Minibinder variants against a TrmB N-terminal domain-containing protein from Thermoplasmata

Target sequence: MAEKVRKKLGEVLKQWGFGEIEADIFAILATKDKLTAKEISKEAGCAYSTTINSLNSLRRMGYVERTRKNRKFVYSANLDFVKIIDREINKISGLLNDLKQEIHKLGGKYKEGIKELAIKVEKALKYLEKKKNVKEGVK

Starting binder sequence: NIFSGYSAAEKQRIMDANLPRSQKLAPQMDAVVARQDRVEAEGGADAPEQQNVLDDIYDRLVEQYSVADDLYVMAAQ

This is the structural model for those sequences.
């Protein structure tokens, strides 16, 4: 039962763009909670240094937290998917802003050839900003 | 991140300093855990004391590795 949920969550996260190891580790922690890196390494079937690297990546993204239990580091999944989605919206907005700045660097040289792209990028940025405001200010 | 606004050259210097550090630390972490596995399998009278020492070494390596890796990743963005 829990194994099917773990596998499905891993598949969802890989489709979302998680690295394969990171998706598997997050799915393990989401269904088992509070494991050491050694336990995670064993369950995921990867080297300890690879496991730490992936856990650090997940911690930087806010998806995994590290605490101490009995003098050892233990890890748990942050299951606030609303907050995770908000972070992904912020990332996409940042990437679109970077693209907007690259378009701006062209000046007028390719302006007509990419005019539609620039319009659509700006429209997407406005859409994503509305999504953030609705989520925070509902009421 | 803390390196927003840094030049490409400044970011490259940070990456050059920190990638070798994390690469050097990775096999050391793996080696410490392998020693912990041997201590557990042998089960000698000193195993708990050996594991406490190895846990401390492992934690220091994890912190050093994590700092170097974090700096590299942030500079590479």
């Amino acid at each position: 039962m829990a194994e099917k949920v773990r596998k499905k969550l891993g598949e969802v996260l890989k489709q979302w763009g998680f690295g394969e190891i990171e998706a598997d580790i997050f799915a393990i922690l989401a269904t088992k909670d509070k494991l050491t890196a050694k336990e995670i390494s064993k369950e995921a079937g990867c080297a300890y240094s690879t496991t730490i690297n992936s856990l650090n990546s997940l911690r930087r993204m806010g998806y995994v937290e590290r605490t101490r239990k009995n003098r050892k580091f233990v890890y748990s999944a942050n299951l606030d998917f609303v907050k995770i989605i908000d972070r992904e919206i912020n990332k996409i907005s940042g990437l679109l802003n970077d693209l907007k700045q690259e378009i701006h660097k062209l000046g007028g040289k390719y302006k007509e050839g990419i005019k539609e792209l620039a319009i659509k990028v700006e429209k997407a940025l406005k859409y994503l900003e509305k999504k953030k405001n609705v989520k925070e200010g509902v009421k | 991140n803390i390196f927003s606004g840094y030049s490409a050259a400044e970011k490259q210097r940070i990456m050059d300093a920190n990638l070798p550090r994390s690469q050097k630390l990775a096999p050391q972490m793996d080696a410490v855990v392998a020693r912990q596995d041997r201590v557990e399998a042998e089960g000698g009278a000193d195993a708990p004391e050996q594991q406490n020492v190895l846990d401390d070494i492992y934690d220091r390596l994890v912190e050093q590795y994590s700092v170097a890796d974090d700096l590299y990743v942030m500079a590479a963005q």

The target was a transcription regulator TrmB N-terminal domain-containing protein from Thermoplasmata. Its site had a helical part, including Lys38, Tyr48, Ser49, Ile52, Asn53, Asn56 and Arg60, and a strand-and-loop part where Phe73 lay among the basic Arg66, Arg68, Arg71 and Lys72. The 77-residue binder faced this site with two helices. Every structure was computed and every effect came from comparing predicted interfaces, with nothing measured. Each variant was made from, and compared with, the best design so far.

1. Met29→His, in binder helix 1, was predicted to diminish binding. The methionine had rested against target Ser49, and with histidine the binder could not be placed reliably. A flexible, nonpolar chain may suit this spot better than a rigid ring.

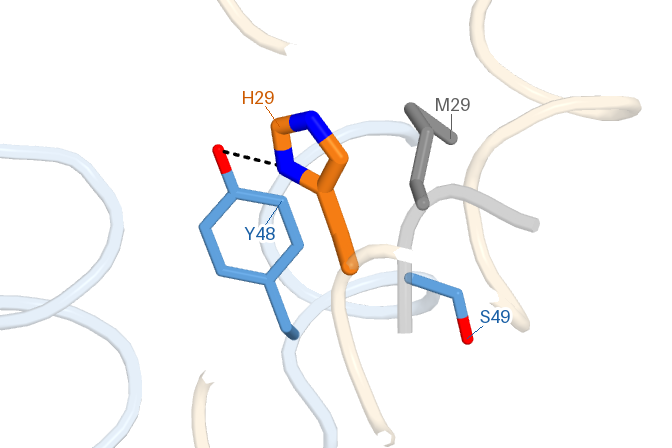
Met29→His, with the old side chain in gray, the new one in orange, and target Tyr48 and Ser49 in blue. Dashes in these pictures mark polar contacts in a single prediction; the description keeps to bonds found in a majority of the models.

2. With Glu63→Asp, in binder helix 2, predicted affinity fell. Glu63 had formed a salt bridge with target Arg66, while the variant gave no dependable bound structure. Aspartate keeps the charge but is one carbon shorter, so reach was a plausible problem.

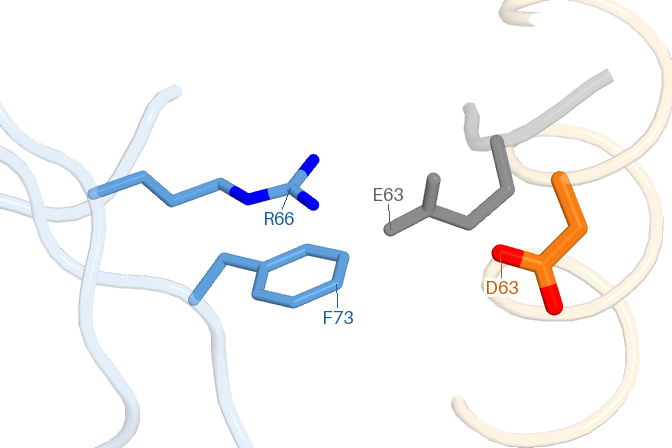
Glu63→Asp beside target Arg66 and Phe73.

3. Asp30→Asn, in helix 1, left the design less likely to bind, by the model. Asp30 had hydrogen-bonded to both the backbone and the side chain of target Ser49. The new contacts were uncertain, but a neutral amide probably accepts such bonds less well than a carboxylate.

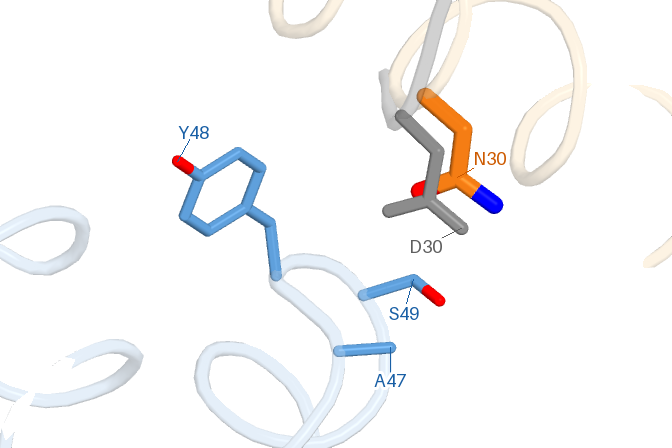
Asp30→Asn with target Ala47, Tyr48 and Ser49.

4. Glu63→Arg decreased predicted affinity. The mutation put a positive charge where glutamate had paired with target Arg66, and no clear binding arrangement emerged. Together with variant 2, this suggested that the position needed both negative charge and length.

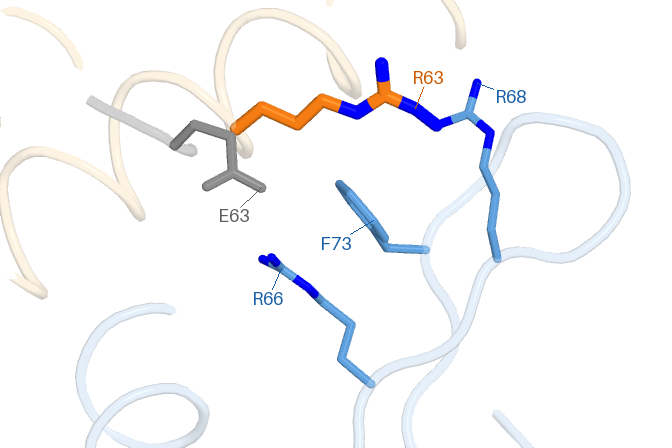
Glu63→Arg near target Arg66, Arg68 and Phe73.

5. Asp37→Glu, in helix 1, was predicted to diminish binding. Asp37 had made a salt bridge with target Lys38, and the variant's placement was too doubtful to tell whether it survived. Since the charge was unchanged, the extra carbon may have spoiled the spacing.

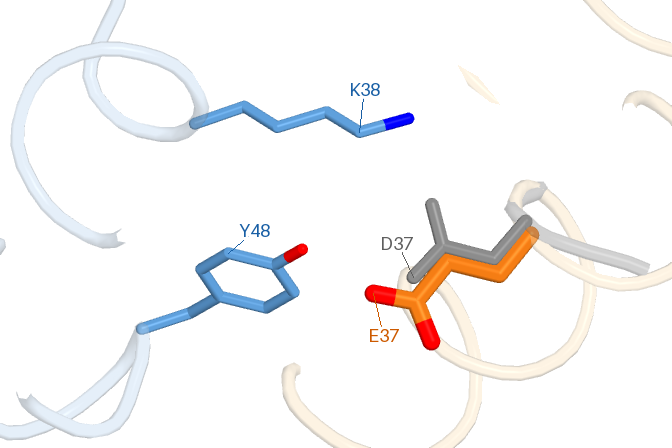
Asp37→Glu alongside target Lys38 and Tyr48.

6. With Asp59→Leu, in helix 2, predicted affinity rose sharply. The aspartate had paired with target Arg68 and touched Phe73, whereas leucine nestled against Arg68, Arg71, Lys72 and Phe73. The aromatic ring and the carbon stems of the basic side chains probably offered a nonpolar patch, despite the surrounding charge. Elsewhere, binder Met29 gained contact with target Ile52, and binder Asn52 with target Arg71. Binder Glu63 exchanged its Arg66 salt bridge for contact with Phe73. This variant became the best design so far.

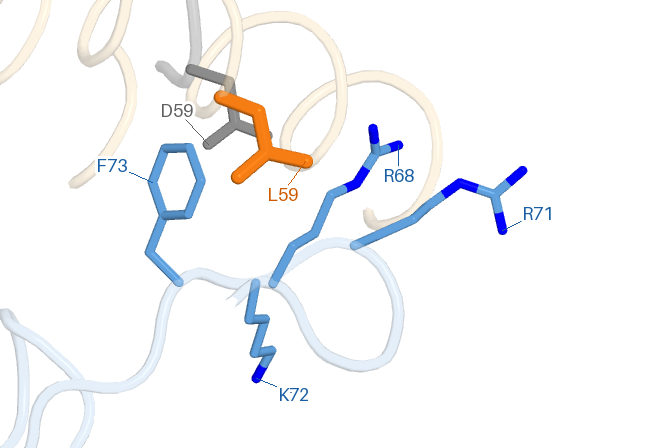
Asp59→Leu among target Arg68, Arg71, Lys72 and Phe73.

7. Met29→Trp made the design far less likely to bind, by the model. Methionine had by then settled against target Ile52, and tryptophan yielded no trustworthy complex. As with histidine, a rigid ring may have fitted poorly where a slender chain could bend into place.

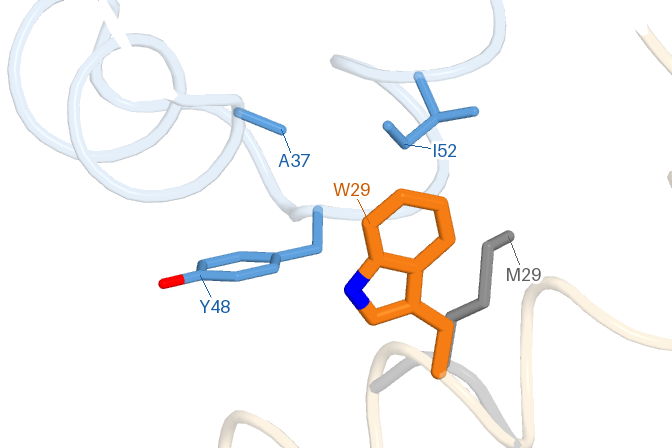
Met29→Trp with target Ala37, Tyr48 and Ile52.

8. After Val62→Lys, in helix 2, predicted affinity fell steeply. Valine had sat against target Ile52 and Phe73, linking the two parts of the site. The lysine's contacts could not be established, but burying a long, charged side chain between hydrophobic residues would likely be costly.

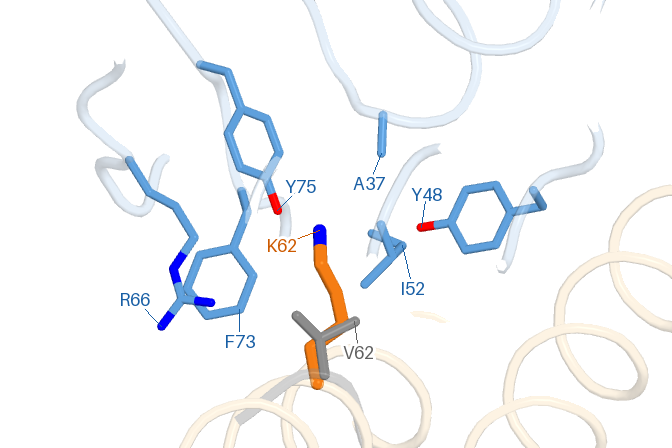
Val62→Lys amid target residues including Tyr48, Ile52, Arg66 and Phe73.

9. Tyr65→Ser, in helix 2, was predicted to diminish binding greatly. Tyrosine had covered target Ile52 and Asn53 and hydrogen-bonded to the latter, while the serine variant had no well-defined position on the target. Serine retains a hydroxyl but presumably lacked the ring's reach and surface.

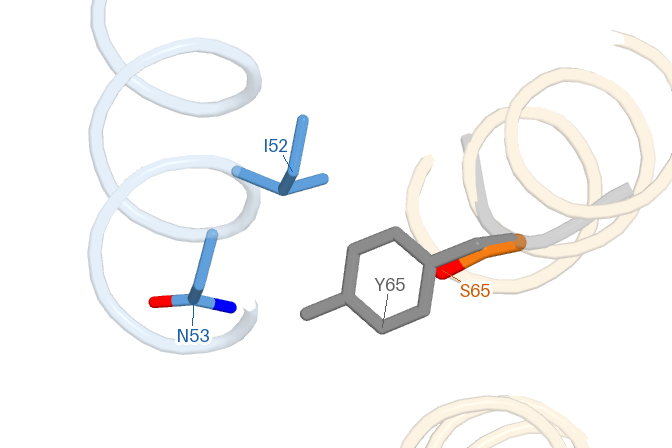
Tyr65→Ser beside target Ile52 and Asn53.

10. Asp46→Asn, in helix 2, left predicted affinity about the same. Neither side chain made lasting contact with the target, which probably explains why losing the charge mattered so little. The mutation was not kept.

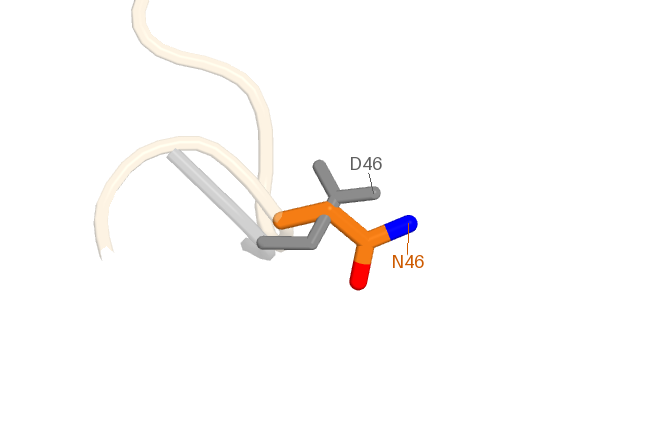
Asp46→Asn, with no target residue close enough to show.

11. Asp55→Gln, in helix 2, was predicted to boost binding. Aspartate had leaned on target Arg71, and glutamine kept that contact while adding a hydrogen bond to the Arg71 backbone, perhaps because it is longer and can donate as well as accept. Binder Asn52 shifted from touching Arg71 to hydrogen-bonding with it, and binder Asp30 added packing against target Ser49. Binder Glu63 left Phe73 and regained its salt bridge with target Arg66, which lost a hydrogen bond to binder Ser66. Gln55 was carried forward with Leu59.

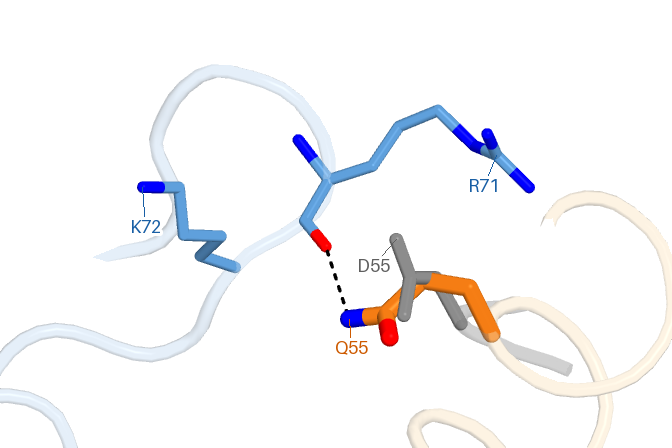
Asp55→Gln next to target Arg71 and Lys72.

12. With Asp56→Tyr, in helix 2, predicted affinity decreased sharply. Asp56 had formed a salt bridge with target Arg71, and the variant could not be positioned with confidence. The lost charge, the added bulk or both could have been responsible.

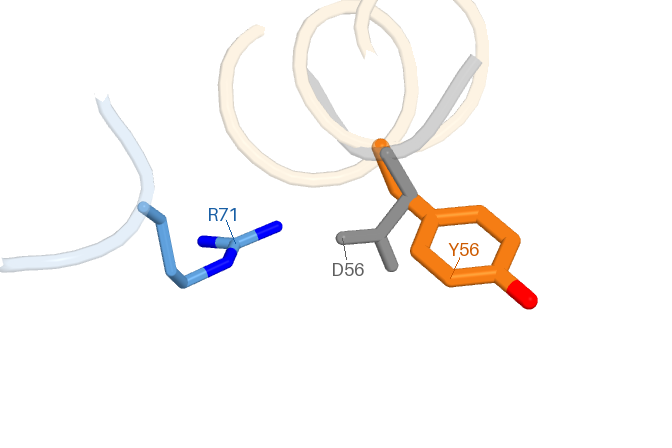
Asp56→Tyr near target Arg71.

13. Asp30→Asn, now in the design carrying Asp55→Gln/Asp59→Leu, made it far less likely to bind, by the model. Asp30 had pressed against target Ser49 and hydrogen-bonded to its backbone and side chain. Asparagine again left the complex uncertain, so the gains on helix 2 apparently could not replace this anchor on helix 1.

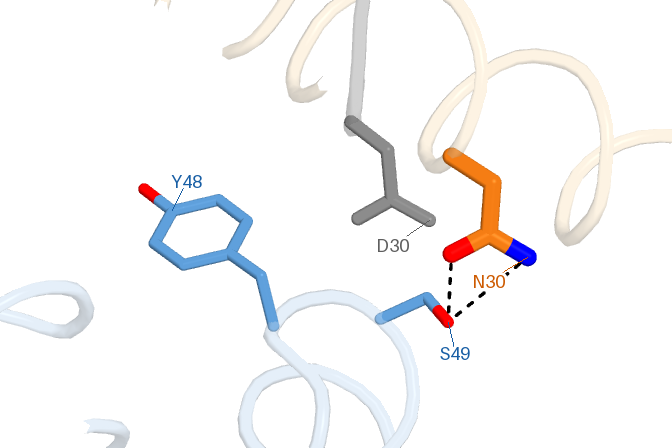
Asp30→Asn beside target Tyr48 and Ser49.

14. Leu59→Asn caused a large fall in predicted affinity. Leucine had lain against target Arg71, Lys72 and Phe73, and no reliable contacts could be assigned to asparagine. Both aspartate and asparagine fared much worse than the similarly sized leucine, suggesting that nonpolar surface mattered more than simply removing a charge.

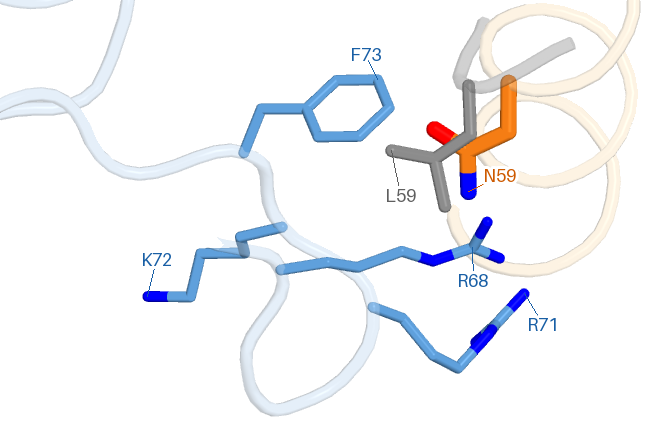
Leu59→Asn among target Arg68, Arg71, Lys72 and Phe73.

15. With Gln51→Asn, in helix 2, predicted affinity was essentially unchanged. Neither amide engaged the target consistently, so shortening the side chain seemingly had little to disturb. Gln51 stayed.

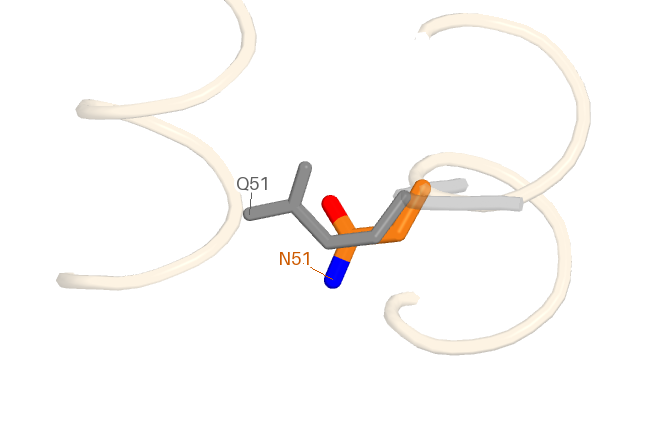
Gln51→Asn, with no target residue near enough to be drawn.

16. Tyr58→Leu, in helix 2, increased predicted affinity. The binder's tyrosine had both touched and hydrogen-bonded to target Tyr48, whereas leucine kept only the packing. The contacts alone did not explain the gain, though a smaller nonpolar side chain may have fitted more easily against the ring. Leu58 joined Gln55 and Leu59 in the best design so far.

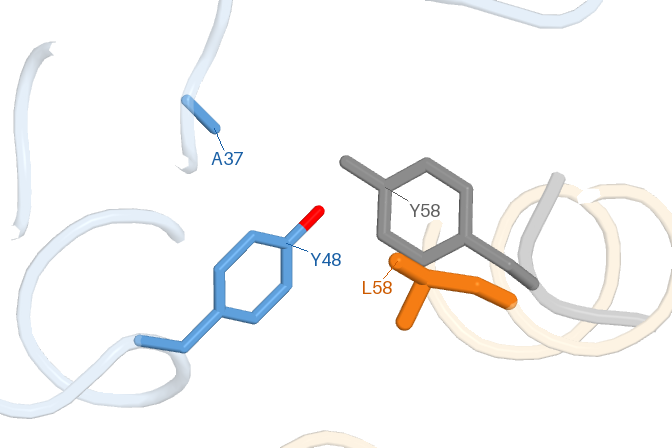
Tyr58→Leu with target Ala37 and Tyr48.

17. Asn52→Asp, in helix 2, left the design about as likely to bind, by the model. Asparagine had been resting on target Arg71, and aspartate added a salt bridge to that contact. Because Arg71 already paired with binder Asp56, another acidic partner may have offered little. The mutation was not carried forward.

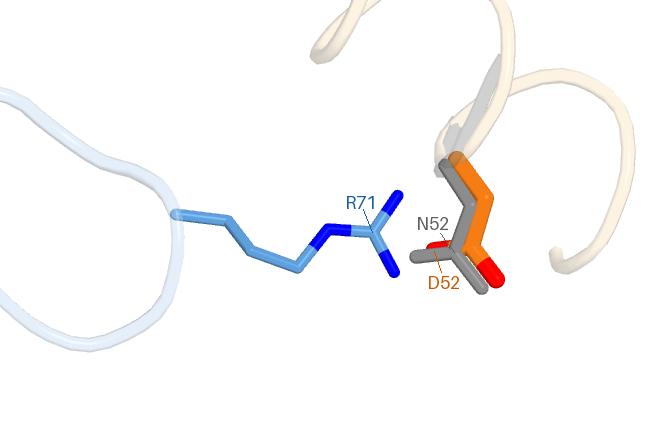
Asn52→Asp alongside target Arg71.

18. After Asp70→Thr, in helix 2, predicted affinity held roughly steady. A salt bridge with target Arg60 gave way to a hydrogen bond with the same residue. A neutral polar contact may have sufficed because binder Asp69 also paired with Arg60. Asp70 was retained.

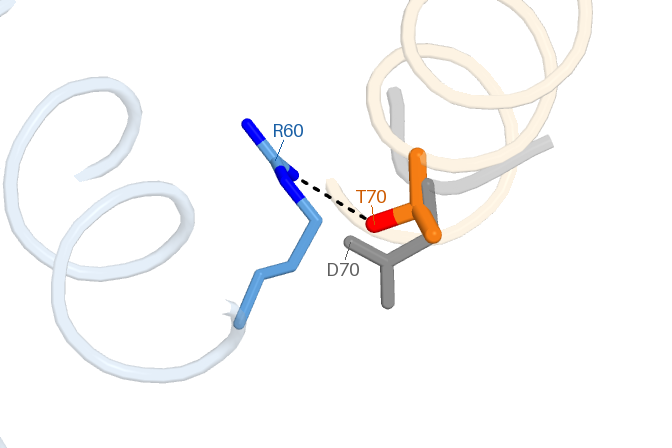
Asp70→Thr next to target Arg60.

The best design overall was variant 16, which carried Asp55→Gln/Tyr58→Leu/Asp59→Leu. Its predicted affinity was far above that of the starting binder, and its interface was modelled with confidence.

Final binder sequence: NIFSGYSAAEKQRIMDANLPRSQKLAPQMDAVVARQDRVEAEGGADAPEQQNVLQDILLRLVEQYSVADDLYVMAAQ

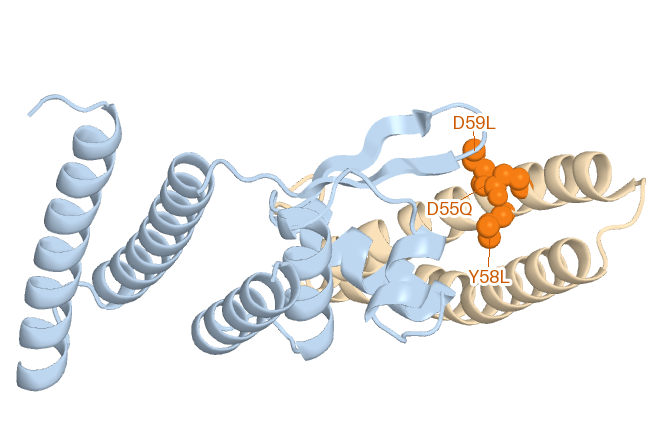
The whole final complex, with the target in pale blue, the binder in pale orange and the Asp55→Gln/Tyr58→Leu/Asp59→Leu side chains as orange spheres.

Against this target, the predictions favored a nonpolar center covering target Tyr48, Ile52 and Phe73. The binder supplied it with flexible Met29, compact Val33 and Val62, leucines at 58 and 59, and Tyr65, which also hydrogen-bonded to target Asn53. Around that center, they favored polar side chains of particular length and charge: binder Asp30 for target Ser49, Asp37 for Lys38, Asp56 for Arg71, Glu63 for Arg66, and Gln55 for the Arg71 backbone. Binder positions 46, 51, 52 and 70 each tolerated the one substitution tried.

The predictions disfavored rings at binder position 29, small polar residues at 59 or 65, and positive charge at 62 or 63. They also disfavored replacing the acid at 30 or 56, and swapping aspartate and glutamate at 37 or 63. Although the site was rich in basic residues, an extra salt bridge did not necessarily raise predicted affinity, and beside target Phe73 the model strongly preferred leucine to aspartate at binder position 59.